A minibinder against the small subunit of Escherichia coli nitrite reductase

The binder covered a surface of strands, loops and a few helical residues on the small subunit of Escherichia coli nitrite reductase (NADH), where hydrophobic and charged side chains lay together.

Target sequence: MSQWKDICKIDDILPETGVCALLGDEQVAIFRPYHSDQVFAISNIDPFFESSVLSRGLIAEHQGELWVASPLKKQRFRLSDGLCMEDEQFSVKHYEARVKDGVVQLRG

Starting binder, 80 residues: GVYIFDLKIKFKAVKKGNIGYYAAIITEEDLKKVKILKDEDDPDRIYLQFEKGEALEVSKTELKRAVKKKIPVFFRDYLQ

All structures and outcomes here were computed, and none was checked by experiment. Each trial made one or more swaps in the parent sequence, meaning the best binder so far.

Trial 1 swapped G to L at position 20, E to A at position 40 and E to K at position 51. Only E40, in a loop, had steady contacts: a backbone hydrogen bond with target P71, a salt bridge with K73 and packing against K74. The set was predicted to benefit binding and was carried forward. A40 lost just the salt bridge, the binder shifted, and its Y47 reached target V53. No single swap could be credited.

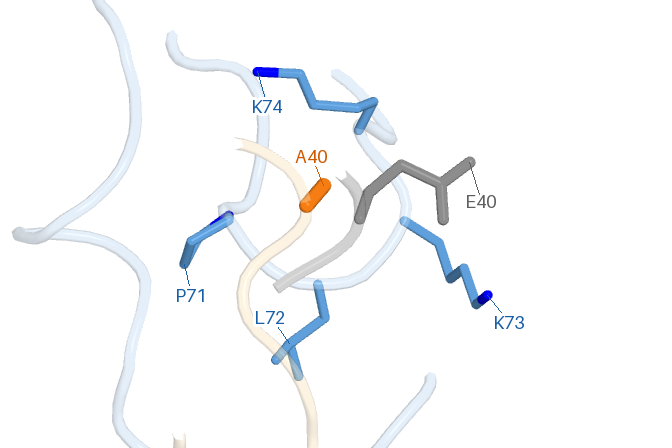
E to A at position 40, with the old side chain gray, the new one orange, and target P71, L72, K73 and K74 blue. These views use one predicted model apiece and draw its polar contacts as dashes; only those that persist from model to model count as bonds in the text.

Trial 2 swapped Y to F at position 78, a strand site resting against target C20. Predicted binding resembled that of the parent sequence, which was retained. F78 touched target C20 and R56, and the hydroxyl appeared dispensable.

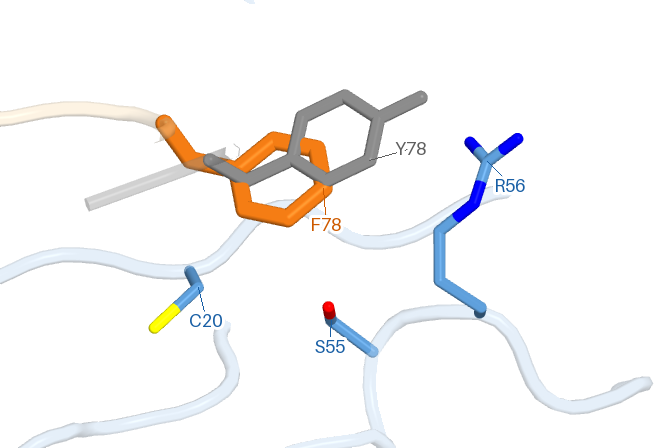
Y to F at position 78, with target C20, S55 and R56.

Trial 3 combined R to E at position 65, in a helix, with D to N at position 77 and Y to F at position 78. Only Y78 had consistently touched the target, at C20. These swaps slightly boosted modelled binding and were kept. F78 now lay against target C20, L22 and Q27, a partly hydrophobic patch suited to a phenyl ring. Since that swap alone had been neutral, the other two may have helped indirectly.

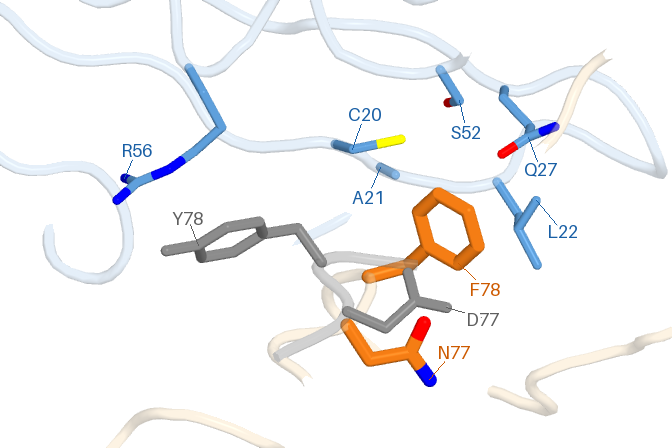
Y to F at position 78 and D to N at position 77, with target C20, L22 and Q27.

Trial 4 swapped R to K at position 45, G to N at position 53 and F to R at position 78. Strand residue R45 had sat near target R56, loop residue G53 had hydrogen-bonded through its backbone to target Q27 and E50, and F78 had covered the C20 patch. The combination was predicted to harm binding and was dropped. The binder moved, K45 had no lasting contact, N53 added target I45, and R78 turned to target T17 and G18, near the similarly charged R56. Any of the three could have been responsible.

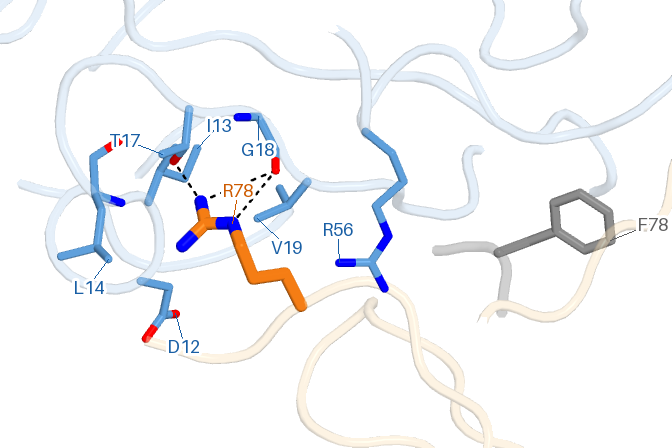
F to R at position 78, with the old binder overlaid on the new pose near target T17, G18 and R56.

Trial 5 made two loop swaps, K to R at position 52 and E to L at position 54. K52 had formed a salt bridge with target E50, while E54 had only grazed target E50, S51 and S52. Computed binding trailed that of the parent sequence, so neither was kept. The bridge survived and L54 remained marginal, leaving the loss unexplained by contacts.

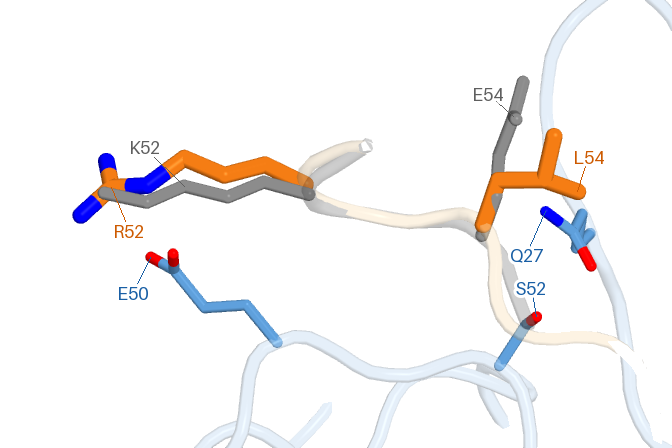
E to L at position 54 and K to R at position 52, with target Q27, E50 and S52.

Trial 6 swapped G to Y at position 53, E to D at position 54 and F to Y at position 78. The old residues had, respectively, bonded to target Q27 and E50, brushed its E50 loop and covered its C20 patch. The swaps reduced predicted binding and were discarded. Y53 reached target I45, D54 bonded to target Q27 and Y78 to target C20, but the backbone bond from position 53 moved from target E50 to S52. That rearrangement may have outweighed the gains.

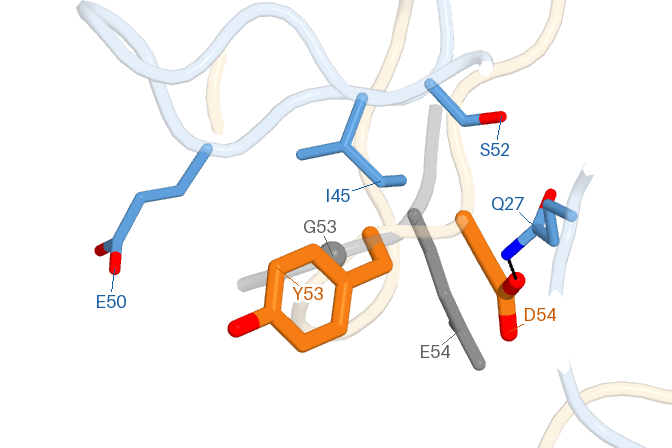
G to Y at position 53 and E to D at position 54, with target Q27, I45, E50 and S52.

Trial 7 swapped I to T at position 9, a loop site without stable target contact. This was predicted to be slightly beneficial for binding and was adopted. T9 made no stable contact either, so the interface offered no explanation.

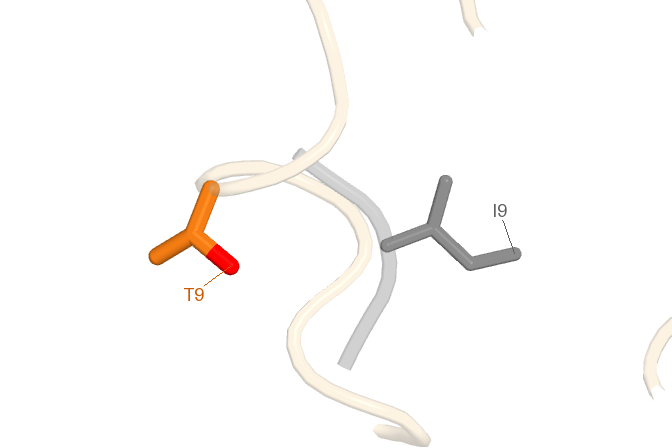
I to T at position 9, with the old binder overlaid on the new pose and no target residue close enough to draw.

Trial 8 swapped L to V at position 79, where the strand residue had packed against target C8 and V19 and paired its backbone with C20. Modelled binding surpassed that of the parent sequence, and the swap stayed. V79 preserved those contacts and added target D12 and A21. Valine is compact and favors strands, so it probably seated this segment better.

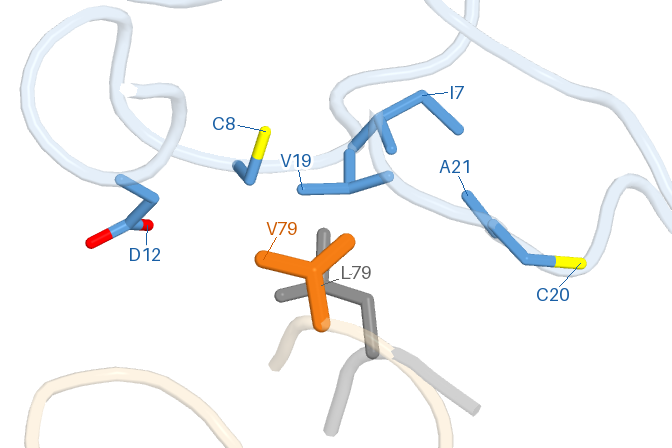
L to V at position 79, with target C8, D12, V19, C20 and A21.

Trial 9 swapped D to V at position 41 and G to H at position 53. Loop residue D41 had touched target L58 and formed a salt bridge with K74, while G53 had bonded to target Q27 and E50. The pair sharply reduced expected binding and was rejected. The pose changed, V41 scarcely reached target K74, and H53 lost the bond to target E50. Either the missing charge pair or the disturbed loop could have been costly.

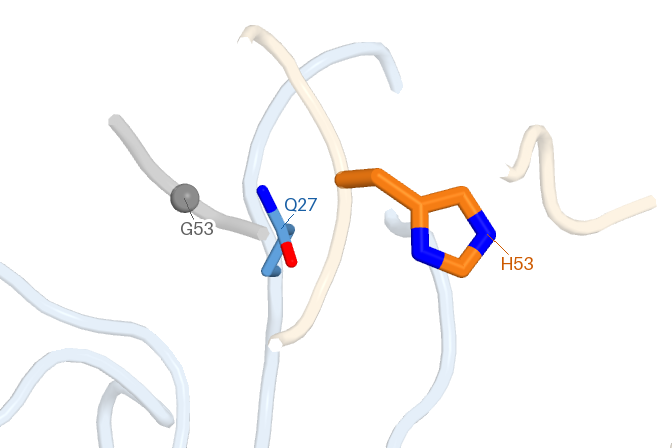
G to H at position 53, with the old binder overlaid on the new pose near target Q27.

Trial 10 swapped A to K at position 40 and F to R at position 78. A40 had contacted target P71 and K74, and F78 target C20, A21 and L22. The pair was predicted to benefit binding and entered the parent sequence. K40 added packing against target K73 despite their like charges. R78 lay against target C20 and L22, presumably using its hydrocarbon stem. Arginine had sat differently in trial 4, suggesting that its effect depended on the surrounding sequence.

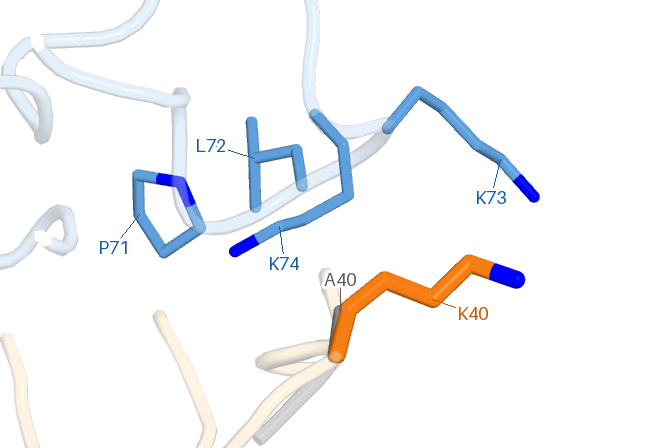
A to K at position 40, with target P71, L72, K73 and K74.

Trial 11 swapped G to N at position 53 and R to D at position 76. G53 had held target Q27 and E50, and strand residue R76 had leaned on target R56. Predicted binding fell far behind that of the parent sequence, which stood. The binder shifted and N53 added target I45, while D76 failed to engage target R56 despite its opposite charge. Lost arginine packing or lost glycine flexibility may have contributed.

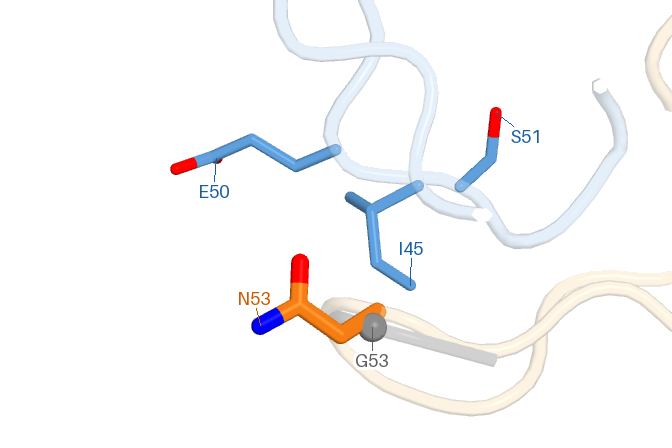
G to N at position 53, with target I45, E50 and S51.

Trial 12 swapped K to E at position 40, where lysine had contacted target P71, K73 and K74. This left computed binding essentially unaltered, and K40 stayed. E40 restored the salt bridge with target K73 and kept the backbone bond to P71. Charge here apparently mattered little, hinting, without proof, that R78 had driven the gain in trial 10.

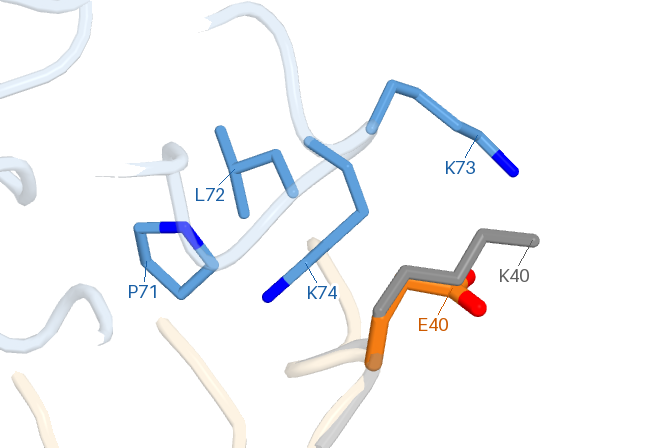
K to E at position 40, with target P71, L72, K73 and K74.

Trial 13 swapped R to Q at position 45, removing a positive charge near target R56. The swap was predicted to be detrimental to binding and was not kept. Q45 made no lasting contact, and binder K40 lost its packing against target K73 and K74. Arginine may have helped position that neighboring loop.

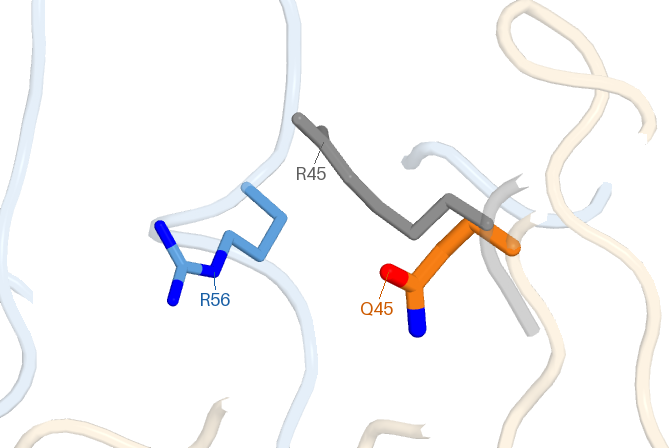
R to Q at position 45, with target R56.

Trial 14 swapped K to E at position 40, G to R at position 53 and V to I at position 79. K40 had contacted target P71, K73 and K74, G53 target Q27 and E50, and V79 target C8 and V19 through A21. Modelled binding trailed that of the parent sequence, which remained. E40 paired with target K73, R53 added target I45 and I79 added target D12, but binder Y47 lost target R56. With the first swap neutral alone, the other two were likelier causes.

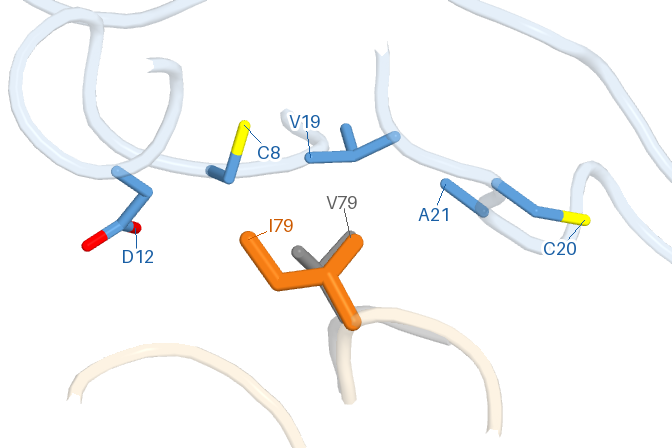
V to I at position 79, with target C8, D12, V19, C20 and A21.

Trial 15 swapped R to I at position 78, where arginine had rested on target C20 and L22. This greatly reduced predicted binding, and R78 stayed. I78 added target A21, but binder N18 lost target D12 and binder L37 lost target F49. The branched side chain may have fitted locally at the expense of contacts elsewhere.

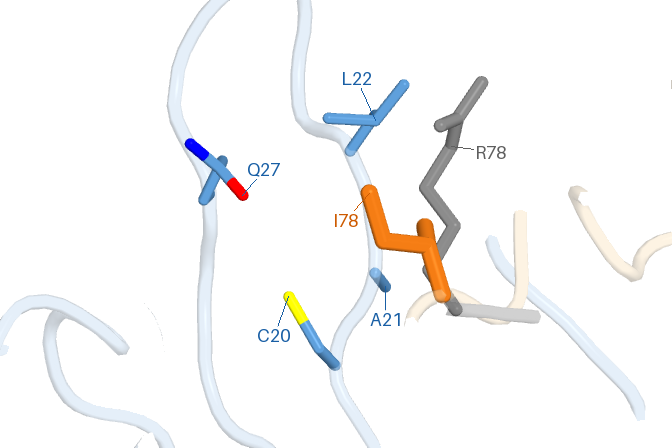
R to I at position 78, with target C20, A21, L22 and Q27.

The best design emerged from trial 10 and was predicted to bind far better than the start, with a confidently modelled interface. Its retained swaps gave it T9, L20, K40, K51, E65, N77, R78 and V79.

Final sequence: GVYIFDLKTKFKAVKKGNILYYAAIITEEDLKKVKILKDKDDPDRIYLQFKKGEALEVSKTELKEAVKKKIPVFFRNRVQ

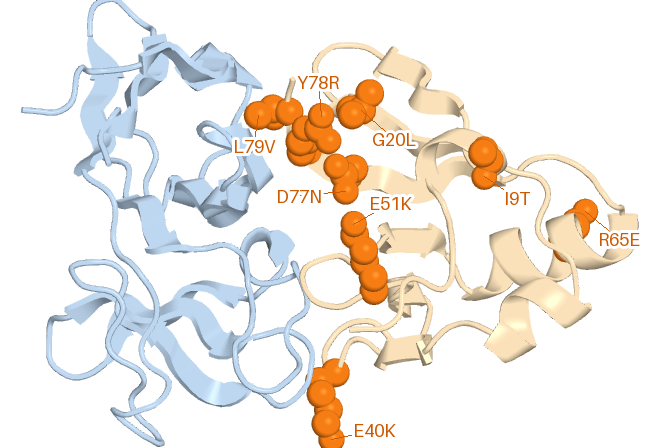
The final complex, with the target pale blue, the binder pale orange and side chains that differ from the start as orange spheres.

Against this target, the predictions favored a binder strand paired with target C20, carrying compact valine at position 79 and, in the final context, arginine at 78. They favored glycine at 53, bonded to target Q27 and E50: every variant replacing it fared worse, although none changed it alone. Binder L37 and Y47 supplied hydrophobic packing around target L72, while binder D41, K52 and E57 formed salt bridges with target K74, E50 and R56, respectively, though none of these was tested singly. Position 40 accepted either charge while holding its backbone bond to target P71. The predictions argued against isoleucine at 78 and against replacing binder R45, and possibly R76, merely because a like charge lay nearby.